# Side-chain replacements in a minibinder against an archaeal winged helix-turn-helix regulator

The target was a winged helix-turn-helix transcriptional regulator from a Methanomassiliicoccales archaeon.

Target sequence: MRGVERNRIAVFLIDPVVLYILAATSKRCLTVSEIAPVVNLPAATCYKLIYQMDKLGLVAFCGNGRNNGRGKAAAYTSVLKEMHLEMKNSVIVLRVTWKNGTSDEFRKDLVPQTAEKVTYGTMGVMPSEADAASE

Starting binder sequence: MSENLTEEERKKRREKILEKYKKELDELMKPGFSFSMKDLGDLIEKLKNDIENEEDRRLAQQEFAQYFARKAQEYLRLFQ

Here is the predicted structure of the unmutated complex.
């Protein structure tokens, strides 16, 4: 796996919808028709997303799901055993352990490229801690 | 279990269960957190198991996924 595919994998792994699908399929084999309503995506859009995740090796075919009657509803499961997302200082670290036992680490620097884009939420003081606390 | 509940009563039950699991998700995603895929998957399973009605379960899962996505975007937005 070379740098180009690693970059694409890292981009997918910071997508909240992708993360949710991986978590939801971590111990289950789910079809697109089961995933799409949960993540609130149109079926065609969800199918395209799952196809891309499969191409990147993030999910794997695990049989035909229960079904759609047509027998075309492939089901998928996450190939990740574990993933940890950490933020330390100015660096985010994604640590991935695959089900085959190998591991990868992806790093991204927090760059204040647009100084106003880096706000409170990740630099210590949250702008809406009252909202989080009131839950 | 008998489904004599009104649509409103079912919604209130669903929202109460959701609030419980949203609070647990908040604990997983506090600033400076280490996020585990297993932990999120476990929460998703607990939410599903607390709701017997399939439609309510689907709606609850949809709202939980949206809540997760919103919180995750605040952290991940800075890395794009």
């Amino acid at each position: 796996m070379r740098g180009v595919e690693r970059n694409r994998i890292a981009v997918f792994l910071i997508d909240p919808v992708v993360l949710y699908i991986l978590a939801a399929t971590s111990k289950r084999c789910l079809t697109v028709s089961e995933i799409a309503p949960v993540v609130n995506l149109p079926a065609a859009t969800c199918y395209k997303l799952i196809y891309q995740m499969d191409k990147l090796g993030l999910v794997a075919f695990c049989g035909n799901g229960r079904n759609n009657g047509r027998g075309k509803a492939a089901a998928y499961t996450s190939v990740l055993k574990e993933m940890h997302l950490e933020m330390k200082n100015s660096v985010i670290v994604l640590r991935v352990t695959w089900k085959n036992g190998t591991s990868d680490e992806f790093r991204k620097d927090l760059v204040p490229q647009t100084a106003e884009k880096v706000t409170y939420g990740t630099m210590g003081v949250m702008p809406s801690e009252a909202d989080a606390a009131s839950e | 279990m008998s489904e004599n509940l009104t649509e409103e009563e079912r919604k209130k039950r669903r929202e109460k269960i959701l609030e419980k699991y949203k609070k647990e998700l908040d604990e997983l995603m506090k600033p400076g957190f280490s996020f585990s895929m297993k932990d999120l998957g476990d929460l998703i399973e607990k939410l599903k198991n607390d709701i017997e009605n399939e439609e309510d379960r689907r709606l609850a899962q949809q709202e939980f996924a949206q809540y997760f996505a919103r919180k995750a975007q605040e952290y991940l937005r800075l890395f794009q």

All structures and binding effects described here came from computation, not from experiment.

1. The first mutant carried R77E, reversing the charge of a residue in the binder's third helix that had no lasting contact with the target. The predicted interaction was preserved, and the starting design remained the baseline. E77 found no steady partner either, which probably explains why the charge mattered so little.

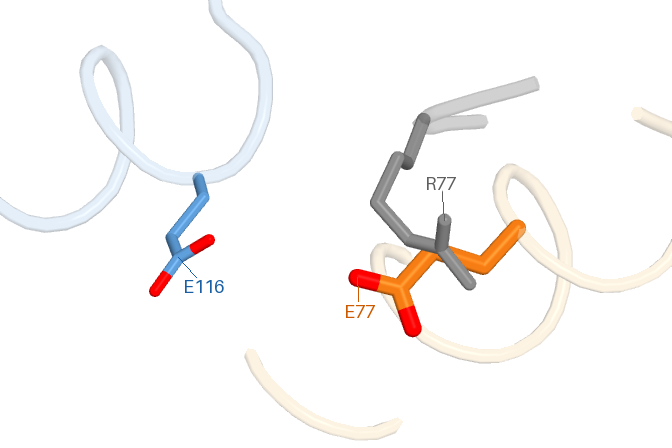
R77E near target E116, with the old binder overlaid on the new pose, the old side chain gray, the new one orange and target residues blue. In every panel, a dashed line is a polar contact in that particular model; the text counts only contacts that most of the models share.

2. M37Q changed a second-helix methionine that lay against target L19, L22, A23 and M83 and shared a backbone hydrogen bond with M83. This mutant was predicted to bind neither more strongly nor more weakly than the baseline and was not kept. Q37 retained those contacts except for L19 and added a hydrogen bond to the backbone of target L22, which may have offset the loss of nonpolar surface.

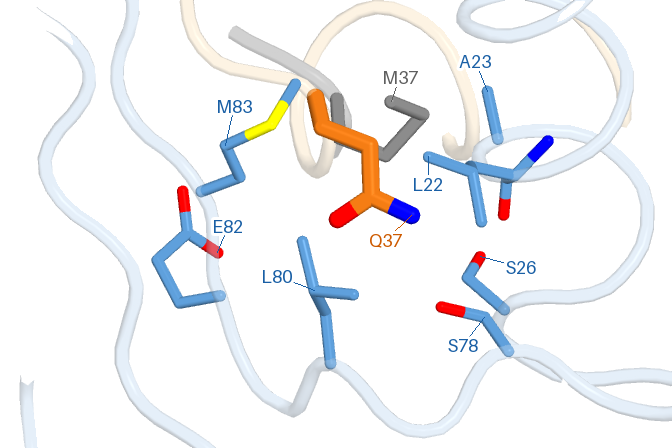
M37Q with target L22, A23, S26, S78, L80, E82 and M83.

3. G41Y+I44Y put two tyrosines in the second helix, where G41 had grazed target A23 and S26, and I44 had rested on target Y20, A23 and A24. Predicted engagement fell far below the baseline. No reliable binding arrangement emerged. Large rings plausibly did not fit where the helices approached closely, though neither replacement was tested alone.

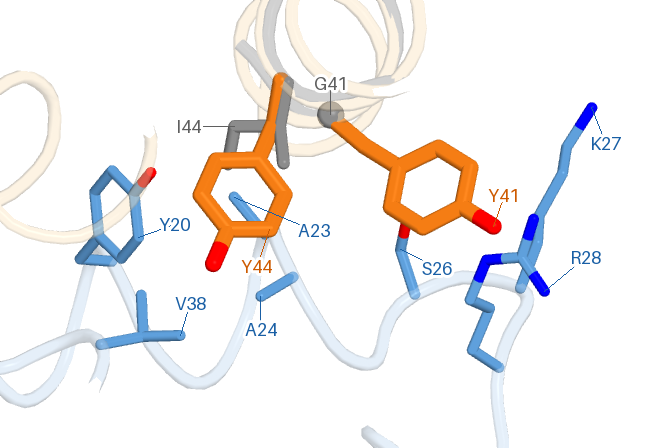
G41Y+I44Y overlaid on the earlier pose, with target Y20, A23, A24, S26, K27, R28 and V38.

4. L40E replaced a second-helix leucine that sat against target A23. The predicted interaction was greatly weakened, and the complex could not be modelled with confidence. Burying a carboxylate costs it its surrounding water, and an alanine side chain offers nothing in return, so this position probably needed to stay nonpolar.

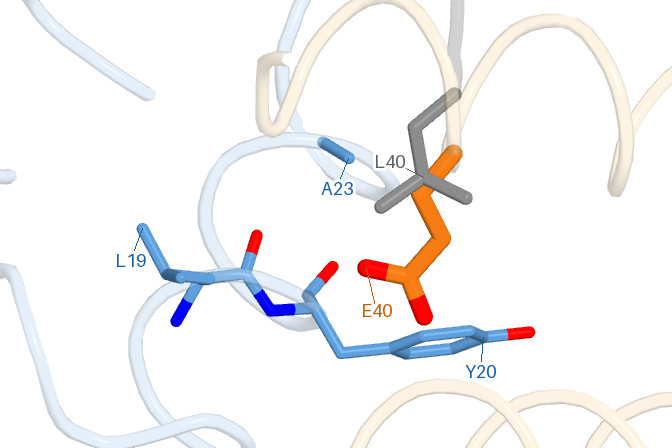
L40E overlaid on the earlier pose, with target L19, Y20 and A23.

5. S36I+Q61L replaced a loop serine hydrogen-bonded to target E82 and a third-helix glutamine lying against target V38. The mutant was about as strong a predicted binder as the baseline, which stayed unchanged. I36 leaned on E82, while L61 only brushed target Y20 and V38. Binder F33 and F35 gained backbone hydrogen bonds to target L85 and M83, respectively, and F33 took over from binder M37 in touching target L19. Gains in the loop may have been balanced by looser packing at position 61.

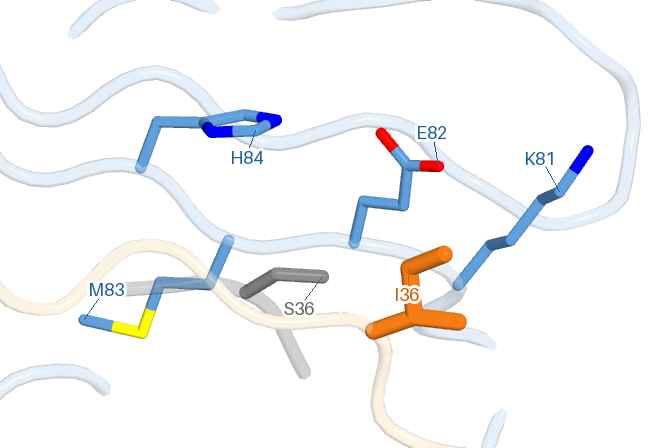
S36I with target K81, E82, M83 and H84.

6. S36K changed that same serine alone, again removing the hydroxyl that bonded to target E82. Predicted engagement improved, and this mutant became the baseline. K36 lay against E82, and the contacts of binder F33, F35 and M37 shifted as they had in the isoleucine mutant. Both larger side chains thus accompanied new backbone pairing with the target strand. Lysine's positive charge may also have suited the acidic E82, although no salt bridge was seen.

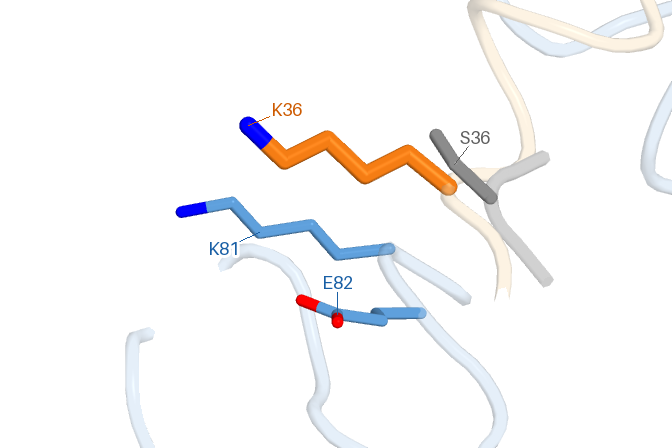
S36K with target K81 and E82, the old binder overlaid on the new pose.

7. G32F+D42L replaced a loop glycine that skimmed target L85 and a second-helix aspartate that formed a salt bridge with target K27. The predicted interaction was much weaker than in the S36K baseline. F32 made only glancing contact with target H84 and L85, and L42 scarcely reached K27. Binder F33 also left target L19, and binder F68 and A72 left target P16. Losing the charge pair, the glycine's flexibility or both could have been responsible.

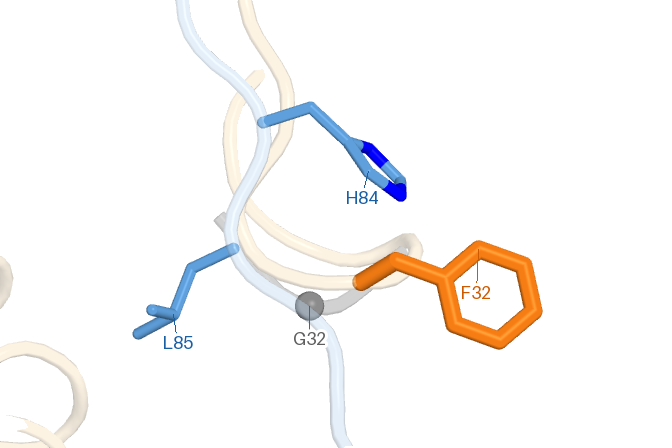
G32F with target H84 and L85.

8. F68I+A69R altered the third helix, where F68 covered target P16, L19 and Y20, and A69 lay just within reach of P16. This mutant was by far the weaker predicted binder. I68 kept only Y20, while R69 met P16 and hydrogen-bonded to the backbone of target V39. Binder F33 and F64 lost their contacts with target L19 and Y20, respectively. The shorter isoleucine probably could not span the ring's nonpolar patch, but the arginine may also have disturbed the fit.

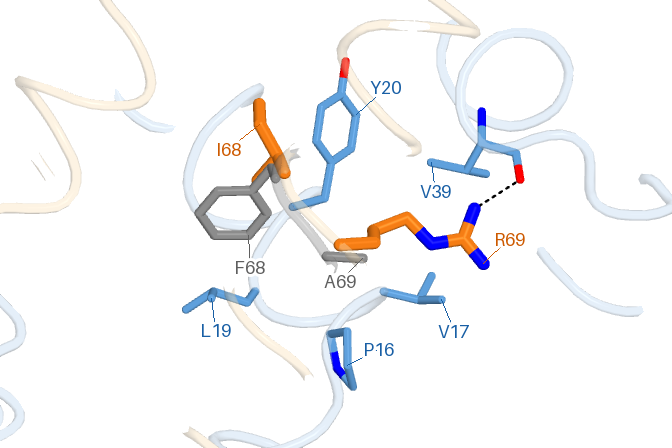
F68I+A69R with target P16, V17, L19, Y20 and V39.

9. K38E reversed the charge of a second-helix lysine that lightly touched target S26 and K27. Predicted engagement was comparable to the baseline, so K38 was retained. E38 settled against K27 without forming a salt bridge. Opposite charges at a watery edge often contribute little, which may have been the case here.

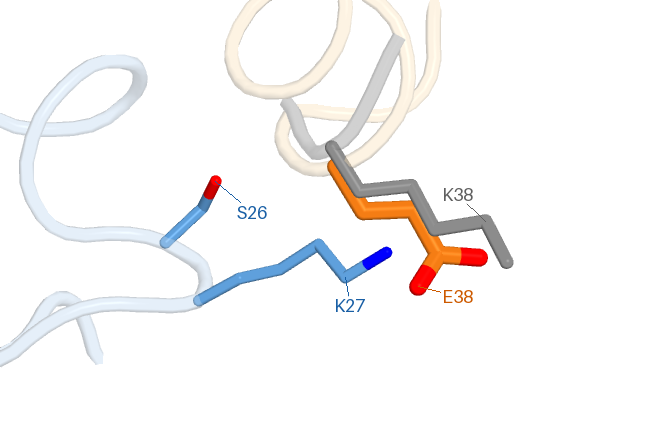
K38E with target S26 and K27.

10. L76R replaced a third-helix leucine in contact with target I14. The predicted interaction was sharply weakened. R76 still touched I14 and formed a salt bridge with target D15, and binder M37 and F79 gained contacts with target L19 and A10. However, binder F33, F64 and F68 lost their hold on target L19, Y20 and P16, respectively. The new charge pair apparently did not repay the disruption of nonpolar packing.

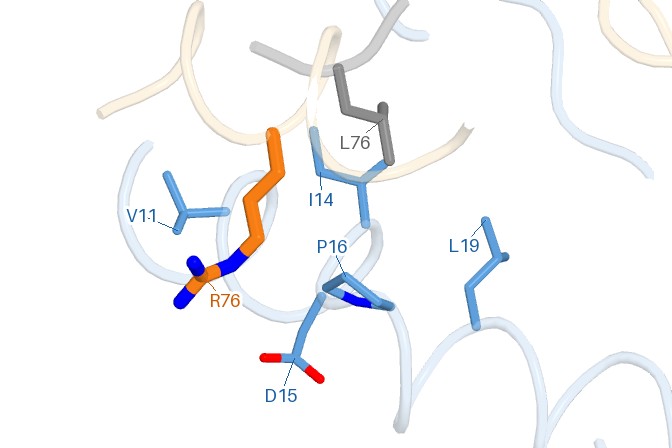
L76R with target V11, I14, D15, P16 and L19.

11. F35K replaced a loop phenylalanine whose backbone hydrogen-bonded to target M83. The mutant was predicted to bind far more weakly than the baseline, and no trustworthy complex was obtained. Lysine can make the same backbone bond, so the ring itself probably mattered, perhaps by holding the loop in shape beside the target strand.

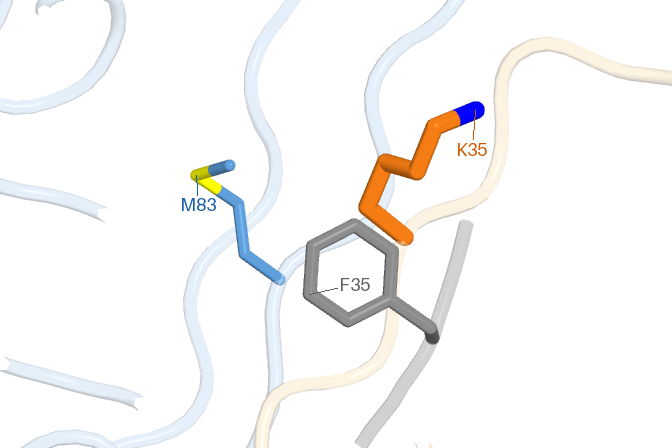
F35K with target M83.

12. K48L+A65D replaced a second-helix lysine close to the similarly charged target R28 and a third-helix alanine seated against target Y20. Predicted engagement was greatly reduced, leaving the binder's placement uncertain. Any relief of repulsion at position 48 may have been outweighed by pressing a carboxylate against an aromatic ring, though the two effects were not separated.

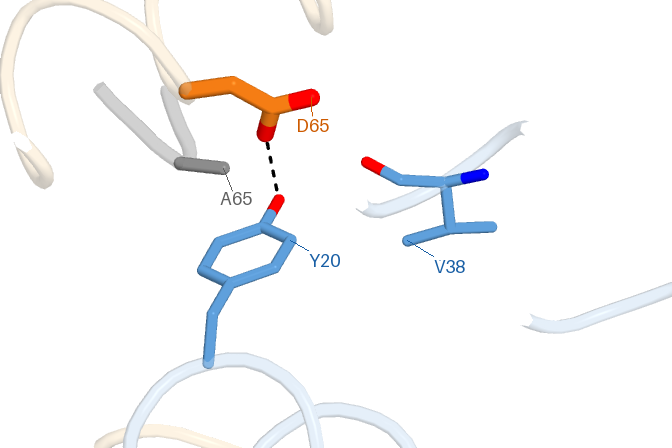
A65D with target Y20 and V38.

13. F35E returned to the loop phenylalanine whose backbone paired with target M83, this time introducing a negative charge. The predicted interaction was severely weakened, again without a dependable pose. Since both charges fared badly, loss of the large nonpolar side chain was a likelier cause than repulsion from any particular target residue.

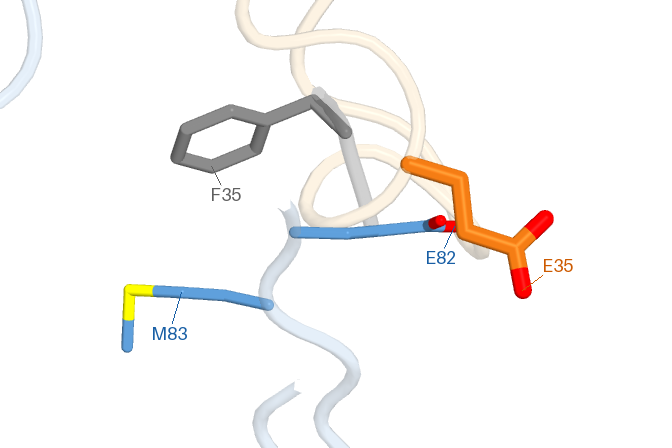
F35E overlaid on the earlier pose, with target E82 and M83.

14. T6S+L78P replaced a loop threonine with no persistent target contact and a leucine, late in the third helix, that touched target I92. This mutant was the stronger predicted binder and became the baseline, with S36K retained. S6 stayed off the interface, while P78 met both target L85 and I92. Binder G32 and S34 gained hydrogen bonds to target H84 and E82, respectively, as binder F33 gave up target L19 and L85. Proline may have reshaped the helix end to suit the target's strands, although its effect was not isolated from T6S.

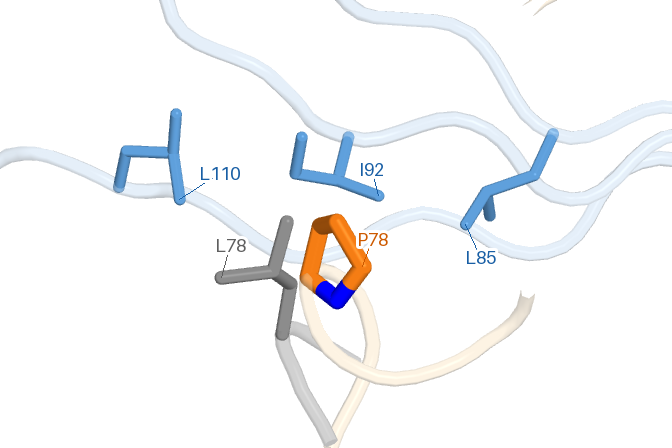
L78P with target L85, I92 and L110.

15. F79M replaced a third-helix phenylalanine nestled among target I14, L85, I92, L94, F106, R107 and K108, with a hydrogen bond from its backbone to K108. Predicted engagement was comparable to the new baseline, and F79 was kept. M79 lost I92, R107 and the hydrogen bond but held the rest. Binder F35 and M37 also reached target L19, and binder A65 reached target V38. A long, flexible nonpolar chain seemed able to stand in for the ring.

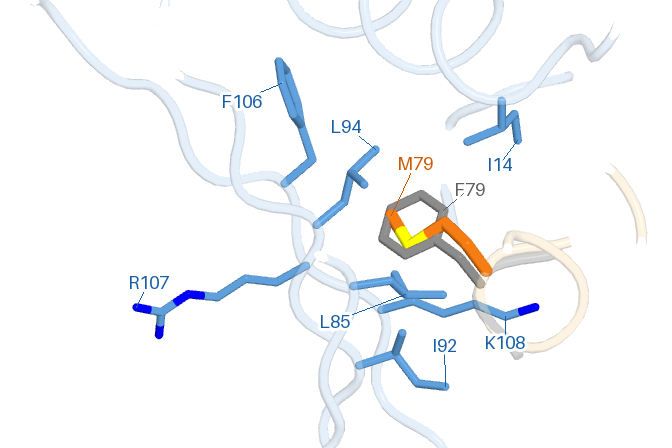
F79M with target I14, L85, I92, L94, F106, R107 and K108.

16. L40F+I44T changed two second-helix residues, L40 against target A23 and I44 against target Y20, A23 and A24. The predicted interaction was greatly weakened. F40 touched Y20 and A23, but T44 had no stable contact. Among other rearrangements, binder D42 stopped packing against target K27 and binder A72 left target P16. Threonine may have been too small and polar, or the new ring may have held the helices apart.

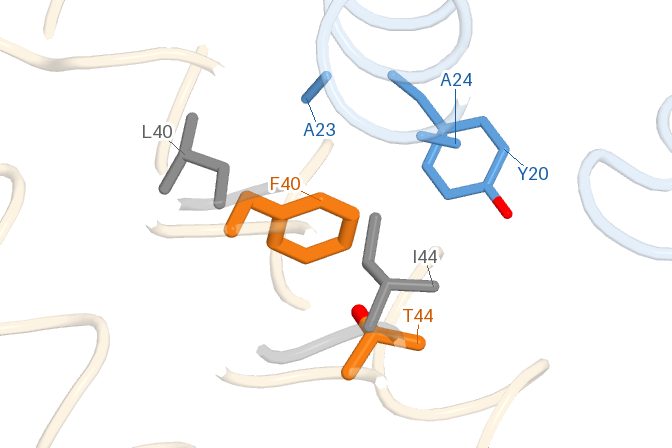
L40F+I44T with target Y20, A23 and A24.

17. L76A+F79I shrank two third-helix residues, L76 against target I14 and L19, and F79 in the pocket that included target L85, L94 and F106. The mutant was the weaker predicted binder and was set aside. The pose shifted, leaving A76 grazing target I92 and L110 and I79 without steady contact. Binder G32 and S34 lost their hydrogen bonds to target H84 and E82, while binder F33 formed a backbone bond with target M87. Together, the shorter side chains probably left too little bulk to anchor the helix end.

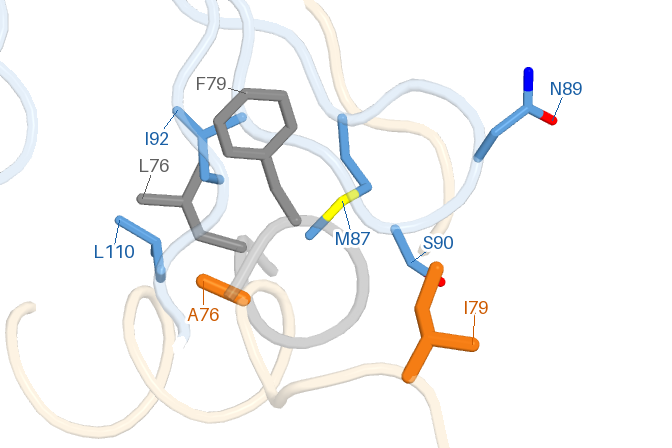
L76A+F79I with target M87, N89, S90, I92 and L110, the old binder overlaid on the new pose.

The best design overall was mutant 14, carrying T6S+S36K+L78P. It was predicted to bind far better than the starting design, with a confidently modelled interface.

Final binder sequence: MSENLSEEERKKRREKILEKYKKELDELMKPGFSFKMKDLGDLIEKLKNDIENEEDRRLAQQEFAQYFARKAQEYLRPFQ

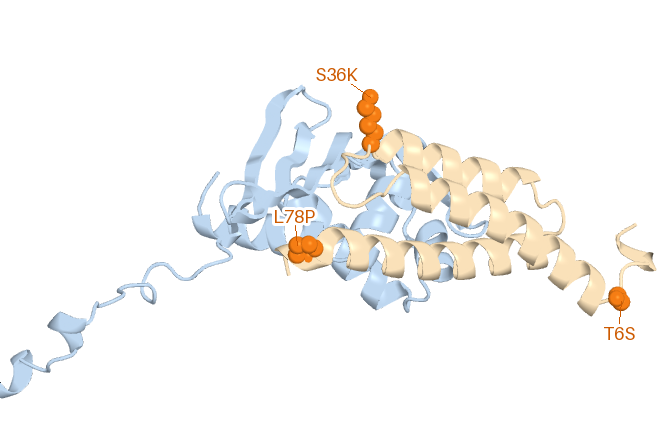
The final complex, with the target pale blue, the binder pale orange and side chains differing from the start as orange spheres.

The predictions favored close nonpolar packing on the target helix spanning P16 to A24. That meant keeping binder L40, I44 and F68, with a small G41 and A65 where space appeared tight. At the binder's tail, they favored nonpolar L76 against target I14 and L19, P78 against target L85 and I92, and phenylalanine or methionine at position 79 in the neighboring pocket. Along the target strand from K81 to L85, they favored backbone pairing through binder F35 and M37, with F35 remaining nonpolar and K36 beside target E82. Binder D42 and E45 supplied complementary charges for target K27 and R28.

The predictions disfavored the charges tried at binder positions 35, 40 and 76, even when a salt bridge formed. Paired replacements further cautioned against crowding or shrinking the helical contact residues and against a charge at position 65. Charge reversals at binder positions 38 and 77 were tolerated but brought no predicted gain.